Substitutions in a minibinder against a bacterial GrpB family protein

The target was a bacterial GrpB family protein.

Target sequence: MKILPYEKVVAEFKPWQPVYLAVAQALIDMISCAELDVIHFGSTSAKVGGKGIIDLSVLYPSGKIQLALNRLAEVGFQDQVSTKPFPPQRPRKDGAVLFDGIKYLIHVHVIERASDEHYKQLQYKAFLLQDPQARSSYEQTKQVILATGVTEQEAYAKQKAPFVKSVLSQLAV

Starting binder sequence: SRAALIKILLESAKEYAKTYSSDSSPDNMYRFVYFILSDLSDNGDDDDDDDGLLGNLSEDEIDDIADEVADAIQ

Co-folded model of the target and the binder:
């Protein structure tokens, strides 16, 4: 499995798929090394639908951010191309992978082990994995937000849940 | 717009507190909103003009919105 160039895509909602766990694990195995831990993060790690991008975090020991950056470059990840990039102290690296004939976009966050950001990521997963009601509400909210940003009426019409329609109708005023 | 986003988040947080959880504490509502915005903002295609609700919100913007929604539920 090789890291491919990142290609920007239009944000759209995708239901959660079990294959995300397999893709993330293959990437963790590829990136991990003696001093770097790699964890699966984001909605794809929490059984929640979203943009379908695999979010990973590379956790580096204090003072060793360059170790993580070198490892990610070695594996084939690229710098984020953005007008609002993540800070240099916790940058995001981008890539893609072909897994069983399907291309997956990857965001890799480089964060310091035991930092506030590391603990926020742990809280994110615990909150969603332990509470199915939180997952349902979280997913519905993401659907509304993404639908509001989508200009295609057909994509919105497929999201006919009563809650989503109610919120969008209130915003149309 | 920021106002439209806050309205969406407020309605969702109220539904979450009312229908699926009895815990409407400011901390729990803050986390709910913060994590949604952080996840969606992180994944945006960020060289585009962000006229809609989707885009790369800064951490300060996410924090301010999450606080505002959590306070408004109280």
């Amino acid at each position: 499995m090789k890291i491919l160039p990142y290609e920007k895509v239009v944000a759209e909602f995708k239901p959660w798929q079990p294959v995300y766990l397999a893709v993330a694990q293959a990437l963790i195995d590829m990136i991990s090394c003696a001093e770097l831990d790699v964890i699966h993060f984001g909605s794809t790690s929490a059984k929640v639908g979203g943009k379908g991008i695999i979010d990973l975090s590379v956790l580096y020991p204090s003072g060793k951010i360059q170790l993580a950056l070198n490892r990610l470059a070695e594996v084939g990840f690229q710098d984020q191309v953005s007008t609002k990039p993540f800070p240099p102290q916790r940058p995001r690296k981008d890539g893609a992978v072909l897994f069983d004939g399907i291309k997956y976009l990857i965001h890799v966050h480089v964060i310091e082990r035991a930092s506030d950001e590391h603990y926020k990521q742990l809280q994110y997963k615990a909150f969603l994995l332990q509470d199915p009601q939180a997952r349902s509400s979280y997913e519905q909210t993401k659907q509304v937000i993404l639908a509001t940003g989508v200009t295609e009426q057909e994509a919105y019409a497929k999201q006919k849940a009563p809650f989503v329609k109610s919120v969008l109708s209130q915003l149309a005023v | 717009s920021r106002a439209a986003l806050i309205k969406i988040l407020l309605e969702s947080a109220k539904e979450y507190a009312k229908t699926y959880s009895s815990d409407s504490s400011p901390d729990n509502m803050y986390r709910f909103v913060y994590f949604i915005l952080s996840d969606l903002s992180d994944n945006g295609d960020d060289d585009d003009d962000d006229d809609g609700l989707l885009g790369n919100l800064s951490e300060d913007e996410i924090d301010d919105i999450a606080d505002e929604v959590a306070d408004a539920i109280q």

Every structure and binding outcome described here was computed, and none was measured.

Round 1. Arginine was put in place of binder Leu53, which had rested against target Thr148. Predicted binding became neither stronger nor weaker, and the starting design was retained. Arg53 found no lasting partner and binder Leu54 left target Ile145, while binder Tyr20 gained a hydrogen bond to target Asp131. The leucine's contact therefore seemed dispensable.

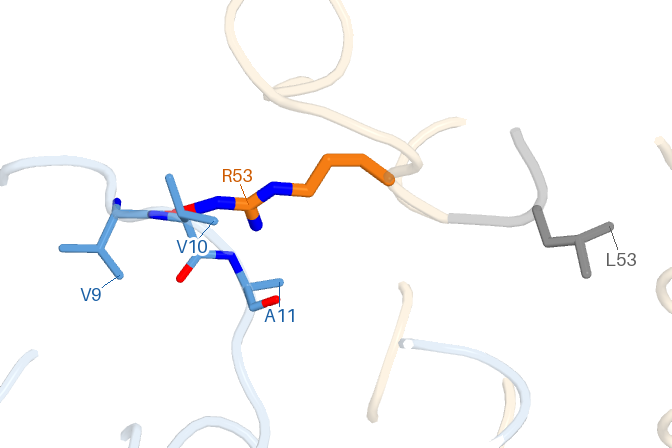
Arginine (orange) in place of Leu53 (gray), with target Val9, Val10 and Ala11 (blue) and the old binder overlaid on the new pose. The close-ups each come from a single predicted structure, whose polar contacts are dashed; only those that persist from model to model count as bonds in the text.

Round 2. The binder received glutamine in place of Leu5, valine in place of Ile36 and isoleucine in place of Leu40. The old residues had covered a target helix, with Leu5 on its Ile145, Ile36 on its Tyr138 and Thr141, and Leu40 on its Lys142, Ile145 and Leu146. The variant was predicted to associate less readily than the best design so far and was dropped. It could not be placed reliably on the target. Disrupted hydrophobic packing was a plausible cause, though no single substitution could be blamed.

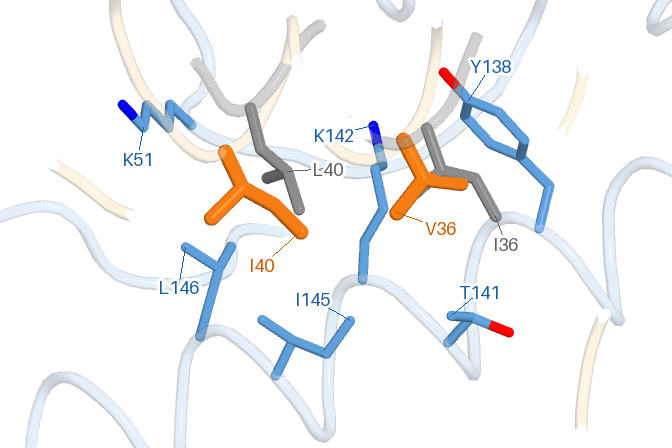
Isoleucine in place of Leu40 and valine in place of Ile36, with target Tyr138, Thr141, Lys142, Ile145 and Leu146.

Round 3. Alanine was put in place of binder Tyr20, a loop residue lying against target Gln133. With this change the modelled binder was neither tighter nor weaker, and tyrosine was kept. Ala20 made no persistent contact, which suggested that the ring's packing had contributed little.

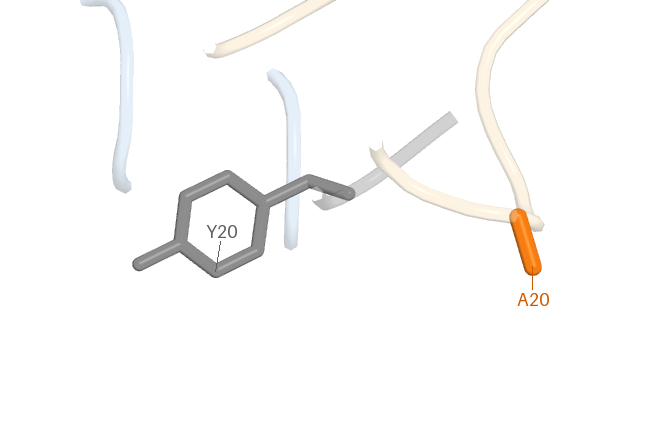
Alanine in place of Tyr20, with the old binder overlaid on the new pose and no target residue near enough to draw.

Round 4. The binder received serine in place of Lys7 and lysine in place of Tyr20. Lys7 had hydrogen-bonded to the backbone of target Gln170 and touched target Leu171, while Tyr20 had met target Gln133. The pair was neutral for predicted binding and was not adopted. Neither new residue engaged the target steadily. The pose shifted, with binder Ile8 leaving target Leu171 and binder Tyr16 settling against target Asp131, so the interface could apparently adjust to the losses.

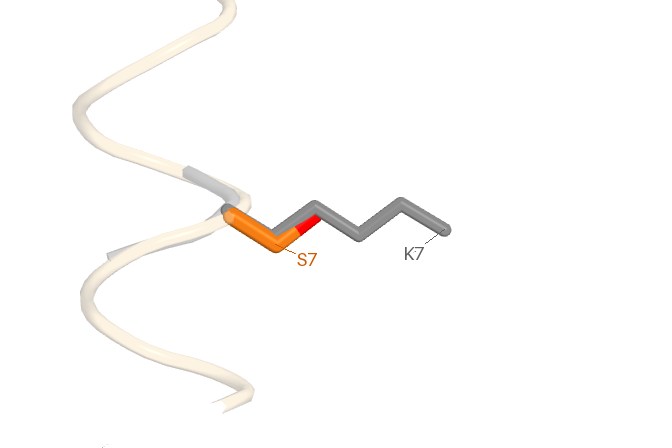
Serine in place of Lys7, with the old binder overlaid on the new pose and no target residue within drawing range.

Round 5. Leucine was put in place of binder Asp50, which had no stable contact, and glutamine in place of binder Asn56, which had touched target Lys84 and bonded to it through its own backbone. The predicted effect was stronger binding, and the variant became the best design so far. Leu50 grazed target Thr148, while Gln56 lay against target Phe86 and hydrogen-bonded to its backbone. Binder Arg31 also gained packing against target Phe127. Glutamine's longer reach or the removal of a charge from a very acidic stretch could have helped.

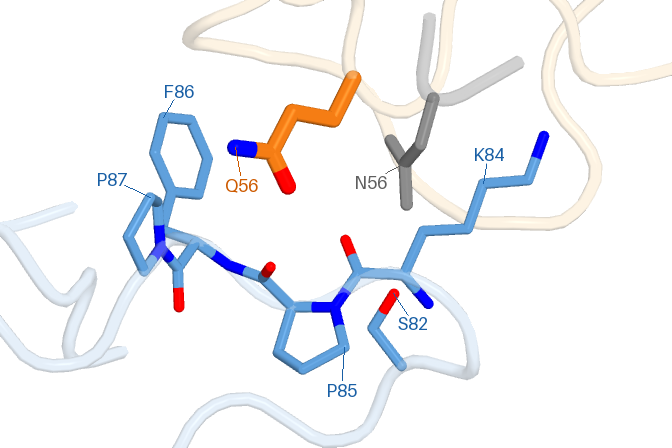
Glutamine in place of Asn56, with target Ser82, Lys84, Pro85, Phe86 and Pro87.

Round 6. The binder received serine in place of Leu9 and histidine in place of Ser12. Leu9 had only brushed target Thr141, whereas Ser12 had sat against that threonine and hydrogen-bonded to it. The variant was predicted to associate far less readily and was discarded. No dependable pose emerged. Histidine may have been too large for the site, or losing leucine may have loosened the binder's own core.

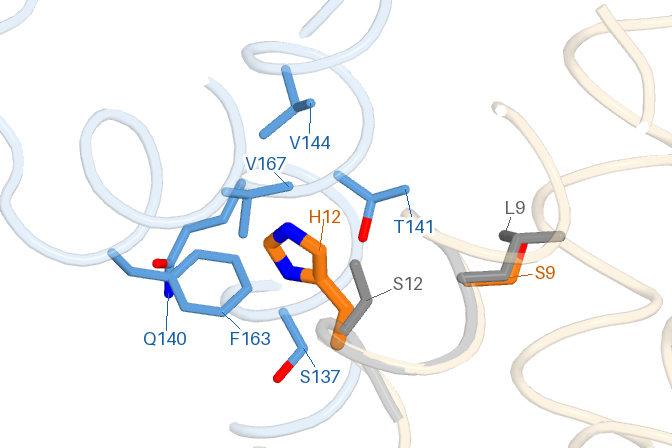
Histidine in place of Ser12 and serine in place of Leu9, overlaid on the earlier design's pose, with target Ser137, Gln140, Thr141 and Val144.

Round 7. Glutamine was put in place of binder Leu9, at the edge of target Thr141, and tyrosine in place of binder Asp42. Asp42 had formed a salt bridge with target Arg90, touched target His109 and bonded through its backbone to target Arg92. The modelled binder became much weaker, and neither substitution was kept. Its position on the target was uncertain. A polar residue at position 9 had again accompanied a large loss, although crowding by tyrosine was also a possible cause.

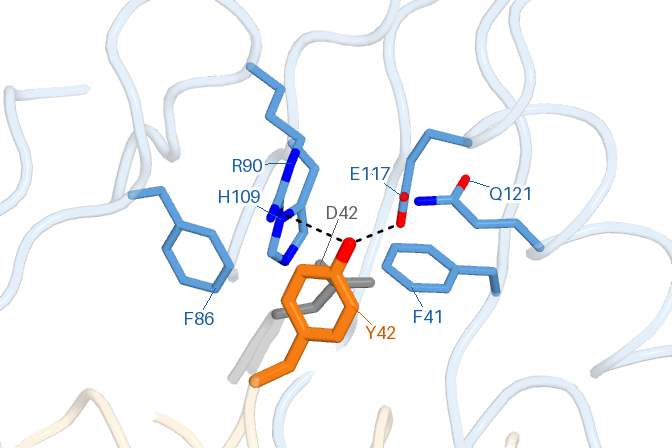
Tyrosine in place of Asp42, with target Phe41, Phe86, Arg90, His109 and Glu117.

Round 8. The binder received tryptophan in place of Tyr16 and aspartate in place of Glu59. Tyr16 had hydrogen-bonded to target Asp131 and lain across target Gln133, Ala134 and Ser137. Glu59 had formed a salt bridge with target Lys120, near the like charge of target Glu117. The pair was a setback for predicted binding and was dropped. Trp16 retained only target Ala134 and Ser137, and Asp59 lost the bridge while remaining near target Glu117. The missing hydroxyl, the shorter acid or both were probably responsible.

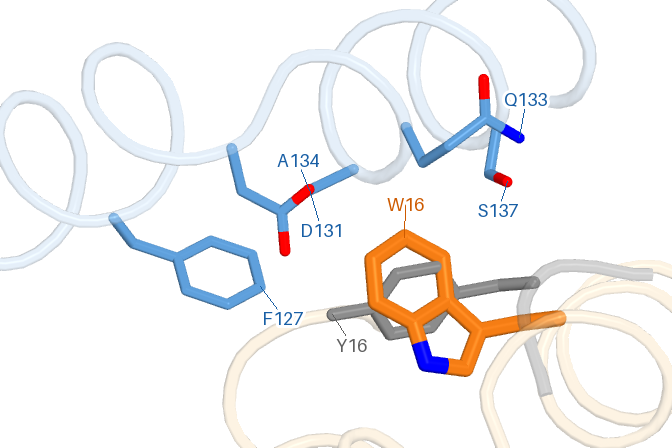
Tryptophan in place of Tyr16, with target Phe127, Asp131, Gln133, Ala134 and Ser137.

Round 9. Lysine was put in place of binder Ser41, which had made glancing contact with target Phe86. This gave a gain in predicted affinity and was carried forward. Lys41 touched the same ring just as lightly. Binder Ser12 gained a hydrogen bond to the backbone of target Ser137, and binder Ser38 replaced binder Tyr34 in bonding to target Lys120. The lysine's own contacts did not explain the gain, though it may have stabilized its helix or offset the binder's negative charge.

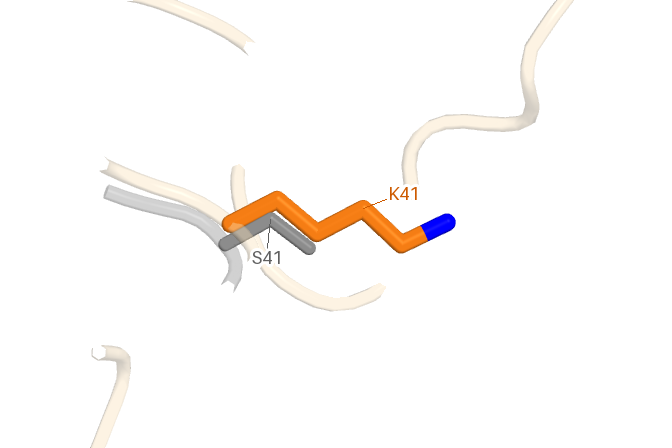
Lysine in place of Ser41, with no target residue close enough to be shown.

Round 10. The binder received arginine in place of Asn28 and asparagine in place of Asp42. Asn28 had skimmed target Phe127, while Asp42 had paired with target Arg90 and contacted target His109, close to the negative charge of target Glu117. The expected effect was stronger binding, and both substitutions were kept. Arg28 formed a salt bridge with target Asp131. Asn42 stayed against target His109 and bonded through its backbone to target Arg92. The new bridge or relief of repulsion could have outweighed the lost pairing, but their effects were not separated.

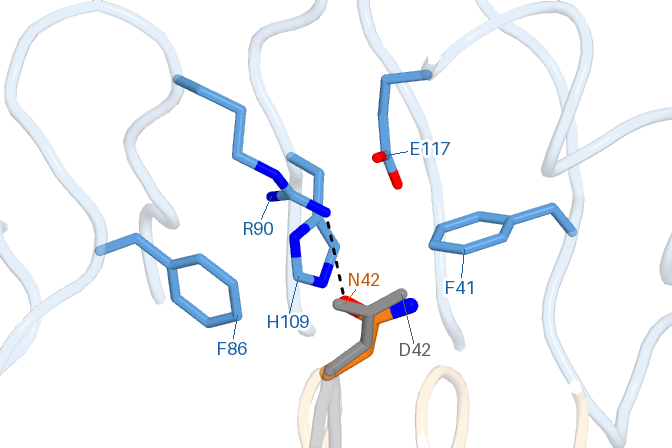
Asparagine in place of Asp42, with target Phe41, Phe86, Arg90, His109 and Glu117.

Round 11. The binder received aspartate in place of Arg31, tryptophan in place of Tyr34 and valine in place of Ile36. Arg31 had leaned on target Phe127, Tyr34 had hydrogen-bonded to target Lys120, and Ile36 had packed against target Tyr138. The variant was predicted to associate less readily and was set aside. Asp31 scarcely reached target Phe127, Trp34 touched target Lys120 without the hydrogen bond, and Val36 still met target Tyr138. Reduced packing or the lost bond may have mattered, and valine at position 36 had also been part of the loss in round 2.

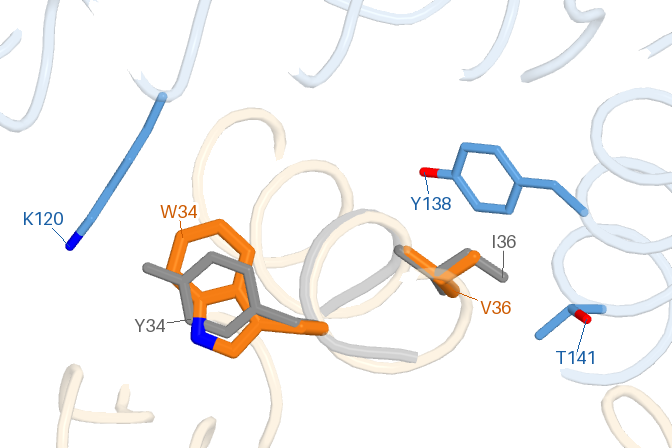
Valine in place of Ile36 and tryptophan in place of Tyr34, with target Lys120, Tyr138 and Thr141.

Round 12. Isoleucine was put in place of binder Asp46, a loop residue hydrogen-bonded to target Ser82 and Thr83. With this substitution alone the modelled binder became much weaker, so aspartate stayed. Ile46 lay instead against target Ile145 and Leu146, and binder Leu40 lost its hold on target Ile145. The hydrophobic side chain appeared to have drawn the loop away from its polar partners, at a cost that a new salt bridge from binder Asp45 to target Lys142 did not repay.

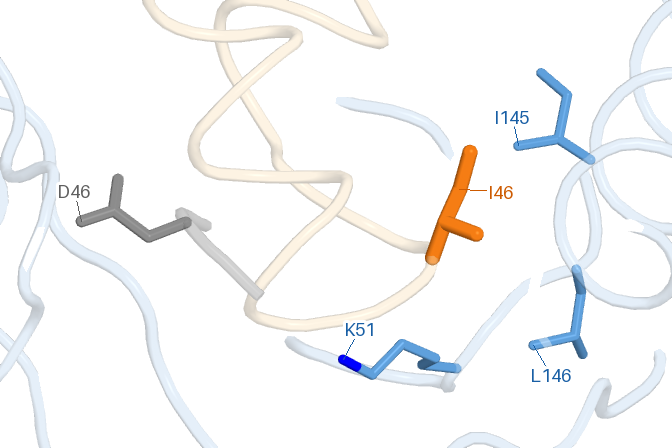
Isoleucine in place of Asp46, with target Lys51, Ile145 and Leu146 and the old binder overlaid on the new pose.

Round 13. The binder received isoleucine in place of Phe35, aspartate in place of Asn43 and asparagine in place of Asp48. Phe35 had packed against target Gln123, Tyr124 and Phe127, Asn43 had hydrogen-bonded to target Asp55 and His107, and Asp48 had formed a salt bridge with target Lys51. Together the substitutions improved predicted binding and were carried forward. Ile35 fitted against target Tyr124, Phe127 and Leu128. Asp43 kept the bond to target His107 and added a backbone bond to target Lys51, despite the like charge of target Asp55 nearby. Asn48 bonded to the backbone of target Ile145 and touched target Gly149. Its amide can donate a hydrogen bond that aspartate cannot, which may have helped, as may the repacking around Ile35.

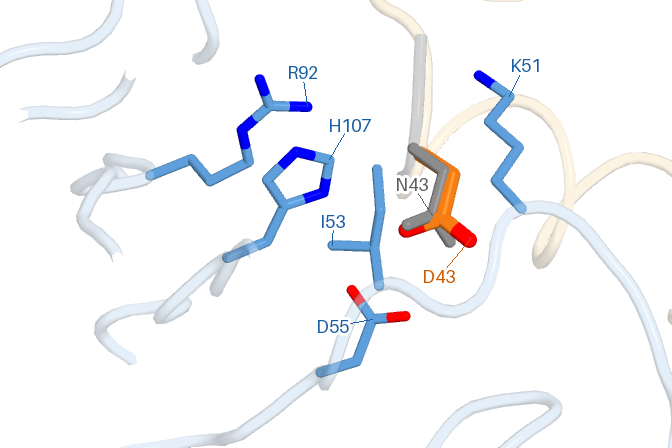
Aspartate in place of Asn43, with target Lys51, Ile53, Asp55, Arg92 and His107.

Round 14. Aspartate was put back in place of both binder Asn48 and binder Leu50. Asn48 had engaged target Ile145 and Gly149, and Leu50 had rested on target Thr148. The double substitution gave a large loss in predicted affinity and was rejected. Neither aspartate held a contact, and the hydrogen bonds of binder Ser12 and Tyr16 to target Ser137 were lost. In line with rounds 5 and 13, this end of the target helix seemed to prefer uncharged partners.

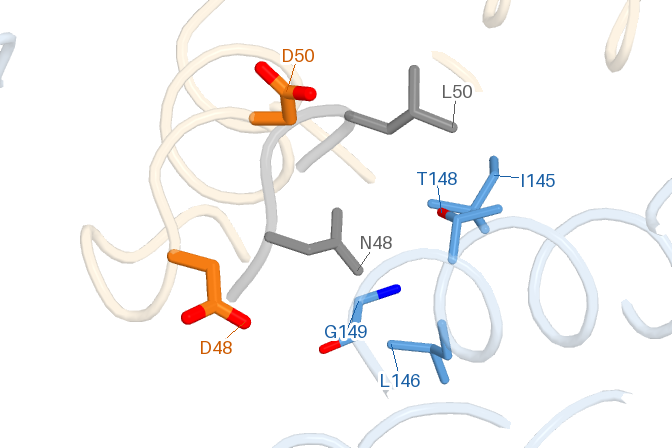
Aspartate in place of Asn48 and Leu50, with target Ile145, Leu146, Thr148 and Gly149.

Round 15. The binder received glutamate in place of Asp47 and tyrosine in place of Glu59. Asp47 had formed salt bridges with target Lys8 and Lys51 and touched target Ala11, while Glu59 had paired with target Lys120. The predicted effect was much weaker binding, and the best design so far stood. Glu47 only brushed target Val9, and Tyr59 hydrogen-bonded to target Arg90. Losing the salt bridges was the probable cause. At position 47, the same charge on a longer side chain had not preserved them.

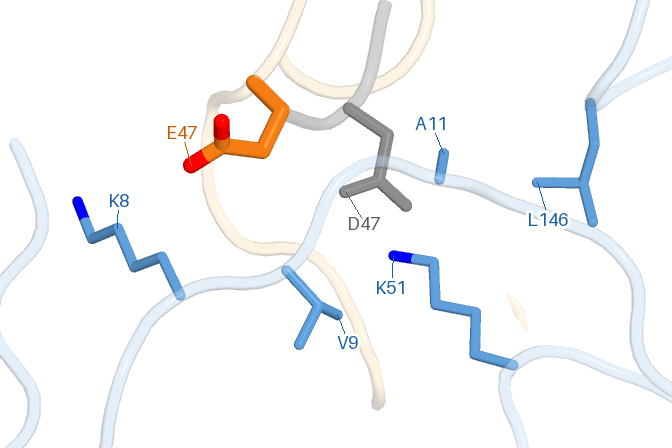
Glutamate in place of Asp47, with target Lys8, Val9, Ala11, Lys51 and Leu146.

Round 16. Tryptophan was put in place of binder Glu15, which had lain against target Phe163. The variant was predicted to associate less readily and was not kept. Trp15 retained that contact and reached target Ser137, but binder Tyr16 lost its backbone bond to that serine, binder Ser12 rearranged its bonding there, and binder Thr19 lost its bond to target Gln133. The large ring may have disturbed its neighbours more than its packing helped.

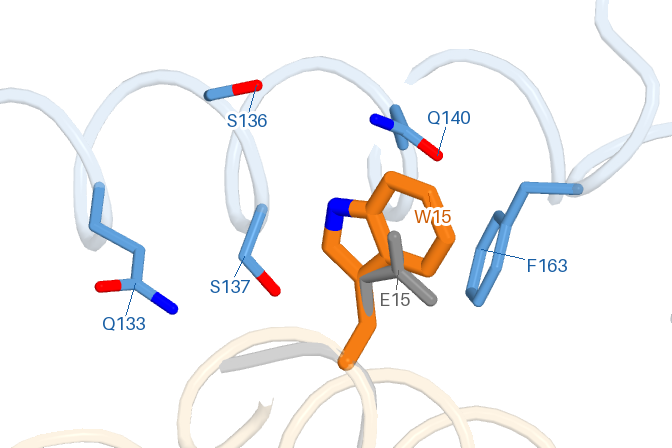
Tryptophan in place of Glu15, with target Gln133, Ser136, Ser137, Gln140 and Phe163.

The best design overall came from round 13. It carried Arg28, Ile35, Lys41, Asn42, Asp43, Asn48, Leu50 and Gln56, had a confidently modelled interface, and was predicted to bind far better than the starting design.

Final binder sequence: SRAALIKILLESAKEYAKTYSSDSSPDRMYRFVYIILSDLKNDGDDDNDLDGLLGQLSEDEIDDIADEVADAIQ

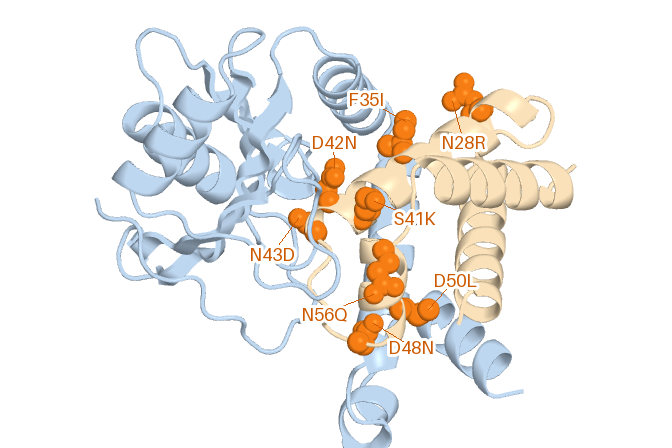
The whole final complex, with the target pale blue, the binder pale orange and side chains that differ from the start as orange spheres.

The predictions favored a hydrophobic face on the binder's second helix, with Phe32, Ile35, Ile36 and Leu40 covering target Tyr124, Phe127, Tyr138 and Ile145. On the binder's first helix they favored a small hydrogen-bonding residue at position 12, facing target Ser137 and Thr141, and tyrosine at 16, facing target Asp131. Useful charges appeared to be binder Arg28 near target Asp131, binder Asp46 and Asp47 in the loop beside target Lys8 and Lys51, and binder Glu59 near target Lys120. Uncharged binder residues were favored at 42, beside target His109 and Glu117, and at 48 and 50, along target Ile145 to Gly149.

The predictions disfavored polar residues at binder position 9, added bulk at 12, 15, 16 and 42, valine at 36, a hydrophobic residue at 46, and altered acid length at 47 or 59. Of these preferences, only those at 15 and 46, along with the benefit of lysine at 41, were isolated by single substitutions. The rest were inferred from combined changes and modelled contacts.